The target is an EAL domain-containing protein from an unclassified Chromohalobacter.

Target sequence, possibly a single domain of the protein: METAQFHDIDLAYNQLQHARRLGAQIAFDDFGSGVSSLTYASQLPIDIVKIDPEAIRHLVKRPQQRRFVSGIIDMAHAMQRIVLAEGVETPDQLDVLRHMGCDMGLS

Starting nanobody, numbered sequentially along the chain: QVQLQESGGGLVQAGGSLRLSCAASGNTLINLGMGWYRQAPGKERELVAGITYDGSTNYADSVKGRFTISRDNAKNTVYLQMNSLKPEDTAVYYCAVFPNFRLRNRDGVLYWGQGTQVTVSS

The predicted pose of the binder on its target:
Amino acid sequence: METAQFHDIDLAYNQLQHARRLGAQIAFDDFGSGVSSLTYASQLPIDIVKIDPEAIRHLVKRPQQRRFVSGIIDMAHAMQRIVLAEGVETPDQLDVLRHMGCDMGLS
Amino acid sequence: QVQLQESGGGLVQAGGSLRLSCAASGNTLINLGMGWYRQAPGKERELVAGITYDGSTNYADSVKGRFTISRDNAKNTVYLQMNSLKPEDTAVYYCAVFPNFRLRNRDGVLYWGQGTQVTVSS
């Protein structure tokens, strides 16, 4: 294991914490697009997990998509993060996301 | 981005009443709680009252029976009715938005308002 990787993670943590102290909120984009992103999300002071519009597009009509997004929301909440769903275009999508416990939406 | 705009603060005689309002704008709040914190000079910011999206409330012991929190989800607005005010209630009152699972944890507040001064004279 290279020492540089360890120092890079510690440096990133400190930089993100400094930004948070200045009032910034830290968002983790494209969550769920890769398995490794879960590990880094748990190690960094992430405030918001953003769900991509592609994951929301078919939410109302596809039960498997709903199970996938629900899993992301539950996982984020277990890590004490909030969820922002992007690409929320319809009241039906909003109602589904509310039932799942999603915290915020953006069109 | 969520922006919070407080109103309703001011100077009032002990025993009087004030009603604070706070409107949220920006991103859509789906399942977020809203509430009020206050900070007196030289003290830490403390929770006064919180309300979940579904209407469950929580109050600091020092204000129970005197303050009532409510919200209008259609307007994304939270209210704090403050009755029987005491000089000890003098503080800057901050509107807050938070996830329901972080209701009592000030470090879990996502968005703060600018604050409104409430001064209770004897």

Every structure and effect here is computational, with each outcome decided by how a predicted interface is rated and none by experiment.

Q: In the binder's CDR1, T28 pairs backbone to backbone with target G105, and L32 rests against target D103 and M104. S56 and G108 make no steady contact. What does T28I/L32D/S56R/G108N do?

A: The variant is predicted to bind far worse than the starting design, which remains the current lead. No reliable pose emerges. Putting an aspartate beside target D103 may cause repulsion, but any of the replacements could contribute.

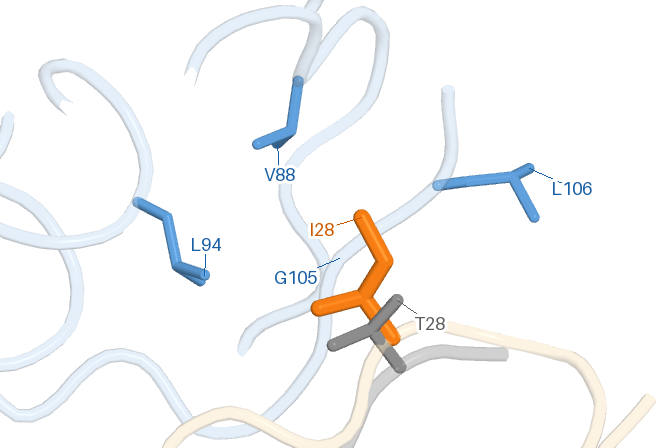
T28I near target V88, L94, G105 and L106, with the old side chain gray, the new one orange and target residues blue. Dashes in these pictures mark polar contacts in a single prediction; a bond that most other predictions lack is treated as absent in the text.

Q: Binder Y111, in CDR3, hydrogen-bonds to target Q25 and lies against Q25 and M104. What happens when it changes along with L32, in L32M/Y111W?

A: Predicted binding is about the same, so neither replacement is kept. M32 retains leucine's contacts, while W111 keeps M104 and gives up Q25. The tyrosine's hydrogen bond therefore seems dispensable here.

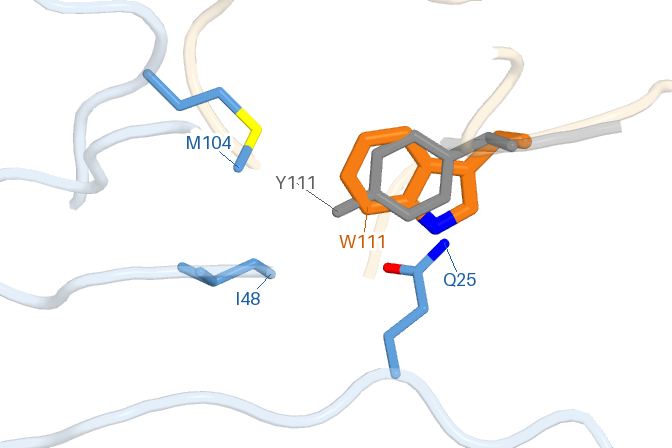
Y111W with target Q25, I48 and M104.

Q: Binder L29 grazes target D103, Y53 in CDR2 packs and hydrogen-bonds with target R98, and F101 in CDR3 sits on target H77 and Q80. How does L29S/Y53W/F101Y/Y111R fare?

A: It is predicted to bind far worse. W53 still touches R98 but without the hydrogen bond, and R111 has no steady partner. Y101 keeps H77 and trades Q80 for a bond to the target's R81 backbone, while S29 makes only faint contact. The losses at 53 and 111 may add up, though neither is isolated.

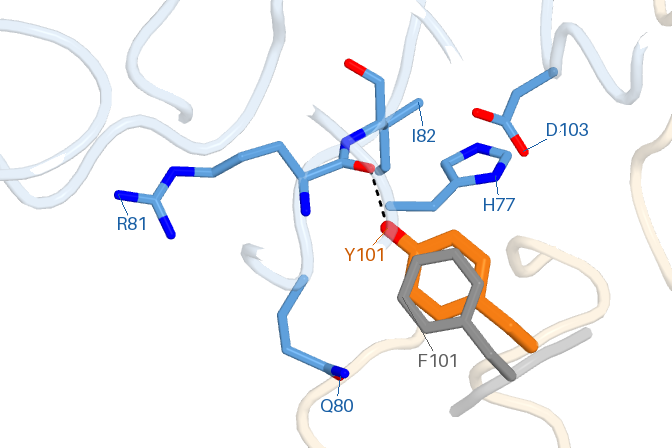
F101Y with target H77, Q80, R81, I82 and D103.

Q: Binder N27 only brushes target L84, M104, G105 and L106. Binder N31 hydrogen-bonds to the backbone of target R98, C102 and D103 and lies against R98 and G101. What about N27L/N31A?

A: The variant is predicted to bind far worse, and it has no dependable pose. Alanine cannot make asparagine's side-chain hydrogen bonds, which makes N31A the likelier cause, although N27L may share the blame.

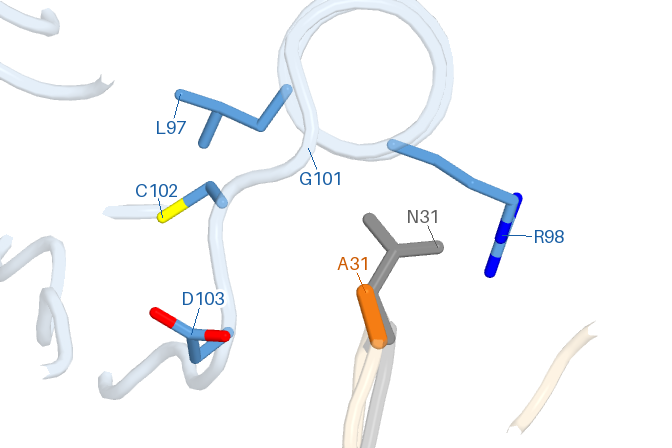
N31A with target L97, R98, G101, C102 and D103.

Q: Suppose those light N27 contacts and Y111's hold on target Q25 and M104 are altered together, by N27R/Y111W?

A: This one is predicted to bind worse. R27 reaches target L84, and W111 again keeps only M104. Since Y111W was tolerated alongside L32M, suspicion falls on arginine, whose charge may suit this hydrophobic patch poorly.

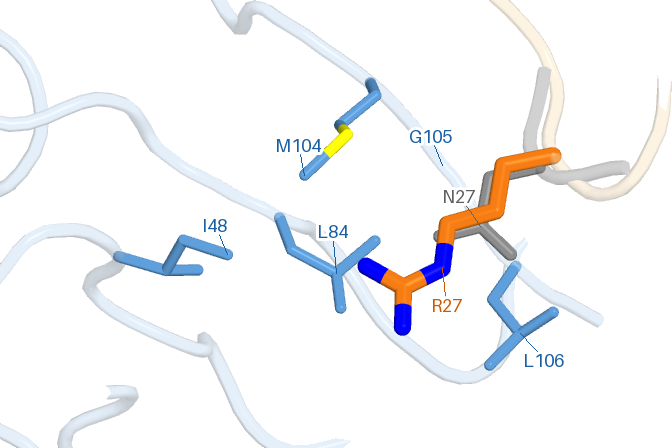
N27R with target I48, L84, M104, G105 and L106.

Q: Binder L32 adjoins target D103 and M104, and binder F101 covers target H77 and Q80. What follows from L32E/F101H?

A: The model predicts far worse binding and cannot place the binder with confidence. Glutamate again brings a negative charge toward D103, and histidine offers a smaller, more polar ring. Either could be costly.

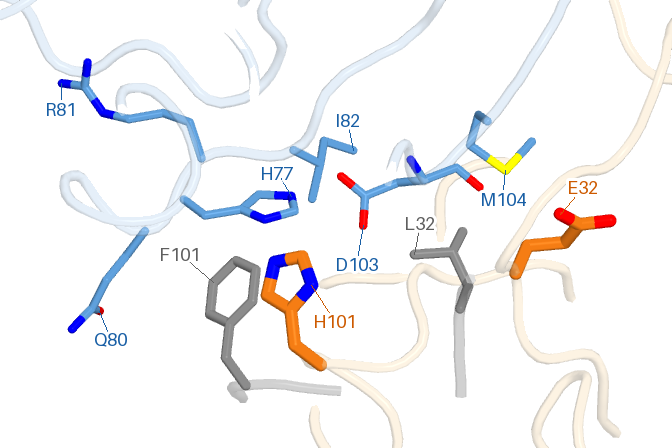
F101H and L32E with target H77, Q80, R81, I82, D103 and M104.

Q: Binder T28 pairs with target G105 and F101 touches target H77 and Q80, while S56 and N100 have no steady partners. How does T28I/S56R/N100D/F101W compare?

A: It is predicted to bind better and becomes the current lead, with all its replacements carried forward. I28 preserves the backbone pairing, and R56 and D100 stay out of contact. W101 extends to target R81 and I82 and hydrogen-bonds to D103. Its larger ring is the most visible explanation, but is not tested alone.

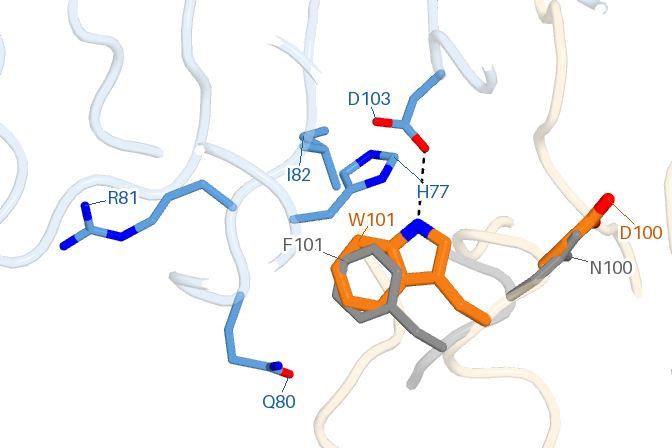
F101W and N100D with target H77, Q80, R81, I82 and D103.

Q: Binder I30 nestles among target L94, L97, R98, C102, D103 and M104, pairing its backbone with D103. What does I30V do?

A: Valine is predicted to bind worse. It keeps most contacts and shows a backbone hydrogen bond to R98, but no longer reaches L97. This pocket between helix and strand apparently rewards isoleucine's extra carbon.

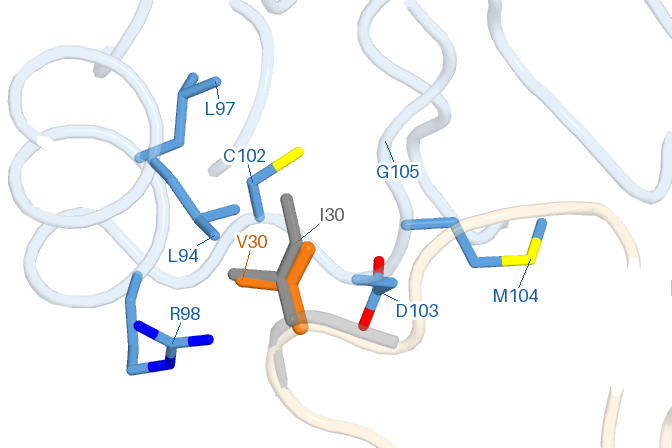
I30V with target L94, L97, R98, C102, D103, M104 and G105.

Q: What if the only change is L32P, at the leucine that leans on target D103 and M104?

A: Far worse binding is predicted. P32 has no steady contact, binder N31 leaves target G101, and binder L110 loses its backbone bond to target Q25. Proline restricts the backbone and lacks an amide hydrogen, so it may distort the end of CDR1.

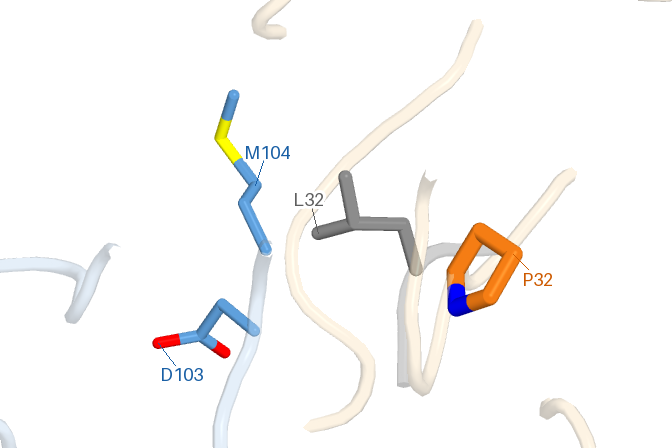
L32P with target D103 and M104.

Q: Binder R102 hydrogen-bonds to the target's Q80 backbone, and L110 contacts target Q25 and I82. With pocket-filling I30 and nearby L32 also replaced, what comes of I30T/L32W/R102K/L110Q?

A: The variant is predicted to bind far worse, with no trustworthy pose. Threonine and glutamine put polar groups where hydrophobic side chains sat, and tryptophan may crowd position 32. Their effects cannot be separated.

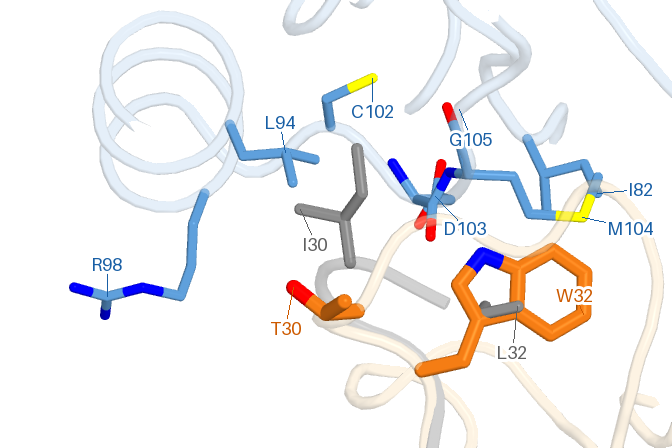
I30T and L32W, with the variant laid onto the earlier design's pose, near target I82, L94, R98, C102, D103, M104 and G105.

Q: Binder I28 lies on target G105 and pairs with its backbone, while L32 meets target D103 and M104. What about I28T/L32P?

A: The pair is predicted to bind far worse. T28 keeps only the backbone bond, P32 loses contact, and binder N31 no longer pairs with D103. L32P alone caused a large predicted drop, so this says little about I28T.

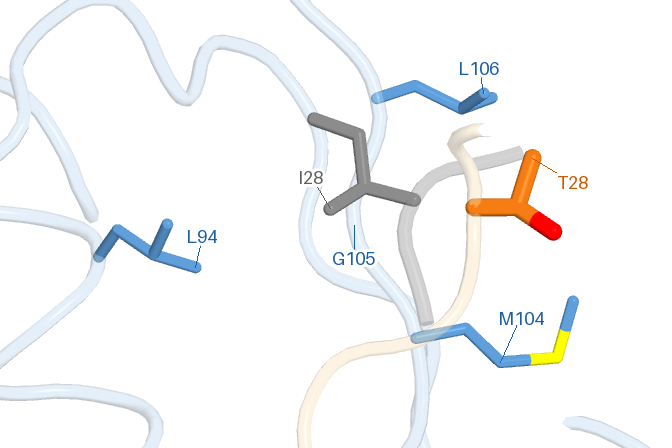
I28T with target L94, M104, G105 and L106.

Q: Binder W101 spans target H77, Q80, R81 and I82 and bonds to D103, L32's neighbour. Binder N105 and D107 have no steady contacts. How does L32P/W101F/N105D/D107I do?

A: It is predicted to bind far worse, and no convincing pose is found. Proline could account for much of that, and the smaller ring at 101 may add to it.

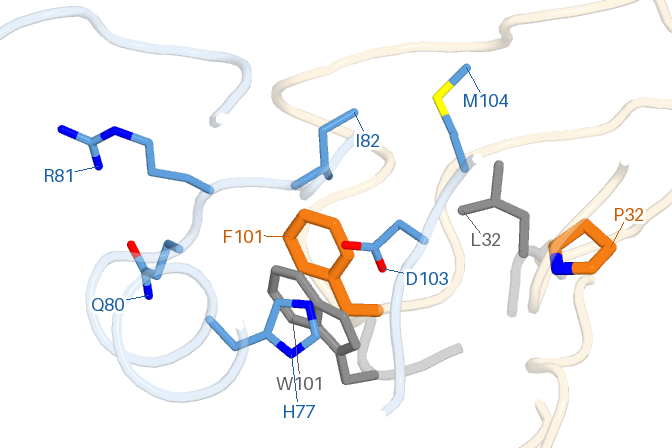
W101F and L32P with target H77, Q80, R81, I82, D103 and M104.

Q: Binder I30 fills the target's L94/L97 pocket, N31 bonds to the adjacent target backbone, and L32 and W101 both touch target D103. What happens with I30T/N31G/L32P/W101F?

A: The variant is predicted to bind far worse, and its pose shifts. T30 touches target R98 and bonds to the G101 and C102 backbone, P32 meets D103, G31 loses contact, and F101 only skims Q80. Binder N27 takes over the G105 pairing from I28, suggesting that CDR1 has slipped out of register.

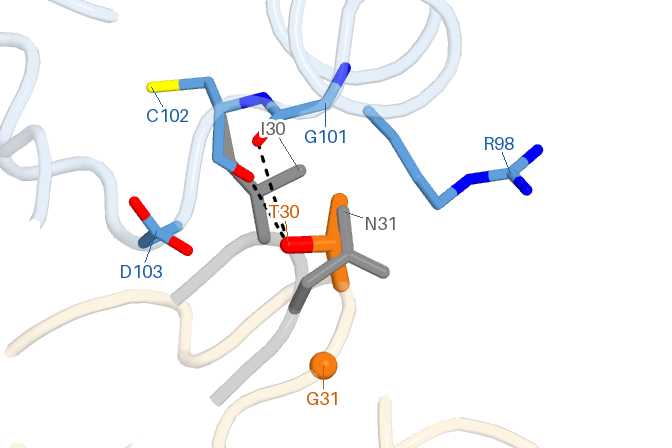
I30T and N31G, with the old binder laid onto the new pose, near target R98, G101, C102 and D103.

Q: Binder L32 rests on target D103 and M104, and R102 bonds to the target's Q80 backbone. What is the effect of L32N/R102H?

A: The prediction is far worse binding. N32 and H102 each make only faint contact with the old partners. Histidine probably lacks arginine's reach, and asparagine may be too polar beside M104, though their shares are unknown.

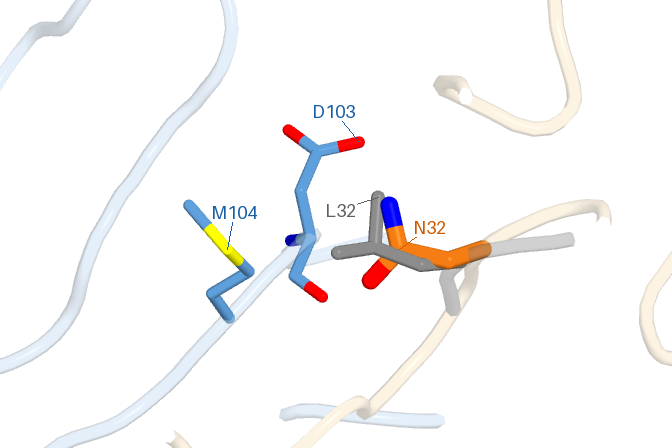
L32N with target D103 and M104.

Q: In CDR3, P99 sits on target I82, near R102's bond to target Q80. What does P99D/R102T do?

A: It is predicted to bind worse. D99 scarcely reaches I82, T102 has no steady partner, and binder W101 loses target R81 and D103. The original pair may help hold the tryptophan in place.

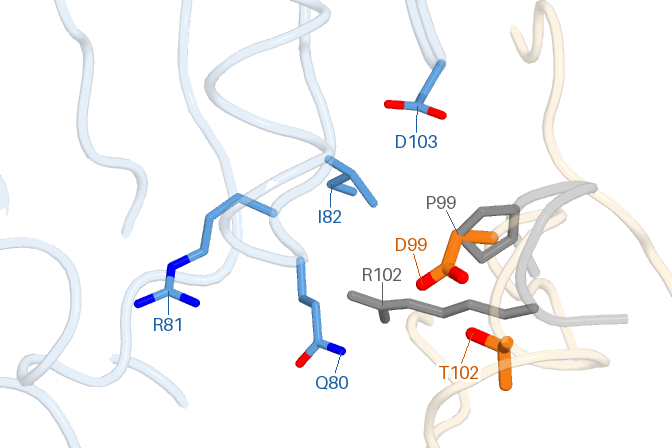
P99D and R102T with target Q80, R81, I82 and D103.

Q: Binder R104, in CDR3, makes no steady target contact. Does R104G matter?

A: Predicted binding is essentially unchanged, and the current lead stays. G104 makes no contact either. Binder W101 loses target R81 and its D103 hydrogen bond here too, so those contacts alone seem not to decide the outcome.

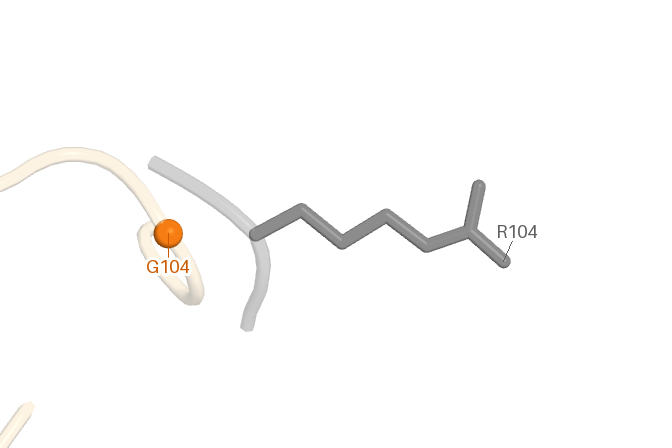
R104G, with no target residue close enough to be drawn.

Q: Binder N27 still only grazes target L84, M104, G105 and L106. What about N27Y?

A: Tyrosine is predicted to bind better, and this variant becomes the current lead. Y27 settles against L84, M104 and L106. A broad aromatic ring probably covers these hydrophobic strand residues as the small, polar asparagine could not.

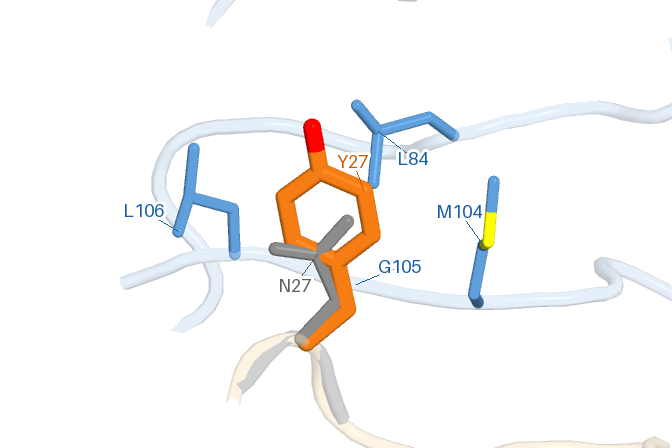
N27Y with target L84, M104, G105 and L106.

Q: Beside Y27 on that patch, binder I28 now touches target V88 as well as G105. L32 meets target D103 and M104, and L110 lies on target I82. How does Y27T/I28Q/L32R/L110E fare?

A: It is predicted to bind far worse and yields no reliable pose. Each replacement makes a largely nonpolar side chain polar or charged, which probably suits these surfaces badly, though no single cause stands out.

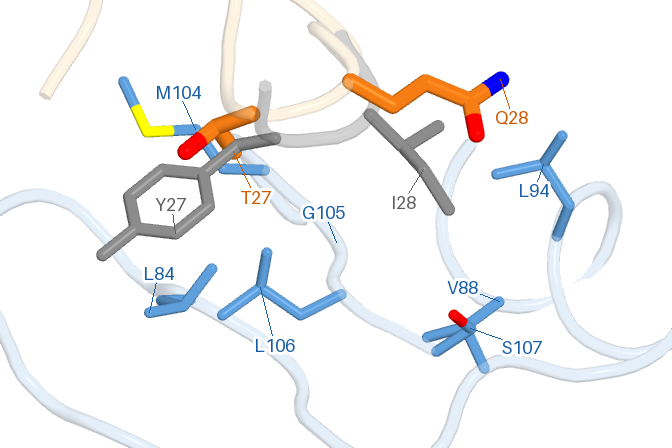
I28Q and Y27T with target L84, V88, L94, M104, G105, L106 and S107.

Q: Binder L32 remains against target D103 and M104, and R104 has no steady partner. What comes of L32A/R104G?

A: The variant is predicted to bind better and becomes the current lead, keeping both replacements. A32 only brushes D103 and M104, and G104 has no steady contact, so the contacts do not explain the gain. R104G was neutral in an earlier lead, which hints at alanine or the combination. Perhaps a small side chain lets CDR1 settle without proline's constraint.

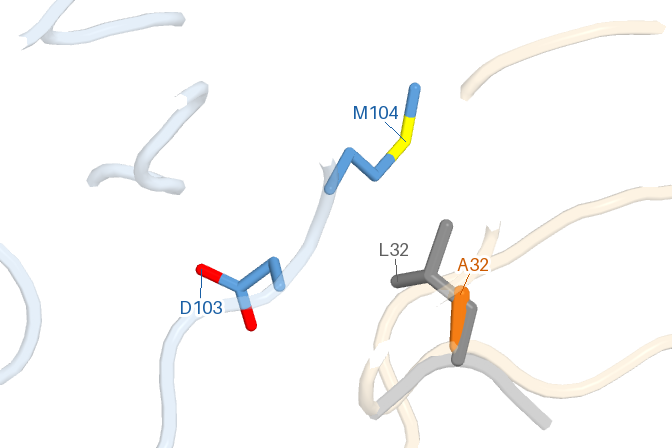
L32A with target D103 and M104.

That variant is the best overall. It carries N27Y/T28I/L32A/S56R/N100D/F101W/R104G, has a confidently modelled interface, and is predicted to bind far better than the starting design.

Final sequence: QVQLQESGGGLVQAGGSLRLSCAASGYILINAGMGWYRQAPGKERELVAGITYDGRTNYADSVKGRFTISRDNAKNTVYLQMNSLKPEDTAVYYCAVFPDWRLGNRDGVLYWGQGTQVTVSS

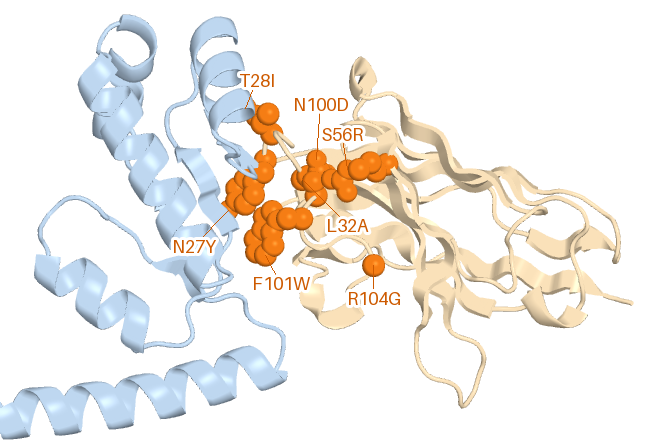
The whole final complex, with the target pale blue, the binder pale orange and side chains that differ from the start as orange spheres.

For this target, the predictions favor a CDR1 that pairs backbone to backbone with target D103 and G105. The clearest side-chain preferences are tyrosine at binder 27, over target L84, M104 and L106, and isoleucine at 30, long enough to reach target L97. Less directly, they support I28 near target V88, N31 bonding to the target backbone, and Y53 against target R98.

In CDR3, they favor a large aromatic at 101, tryptophan here, across target H77, Q80, R81 and I82. P99 and L110 on target I82, and R102 reaching the Q80 backbone, appear worth keeping, and 111 seems to accept either tyrosine or tryptophan against target M104.

At binder 32, they favor a small or moderate nonpolar residue and clearly disfavor proline. Charged, polar or very bulky residues there appear only in poorly rated combinations, so they are best avoided too, as are shortening I30 and making the hydrophobic contacts polar.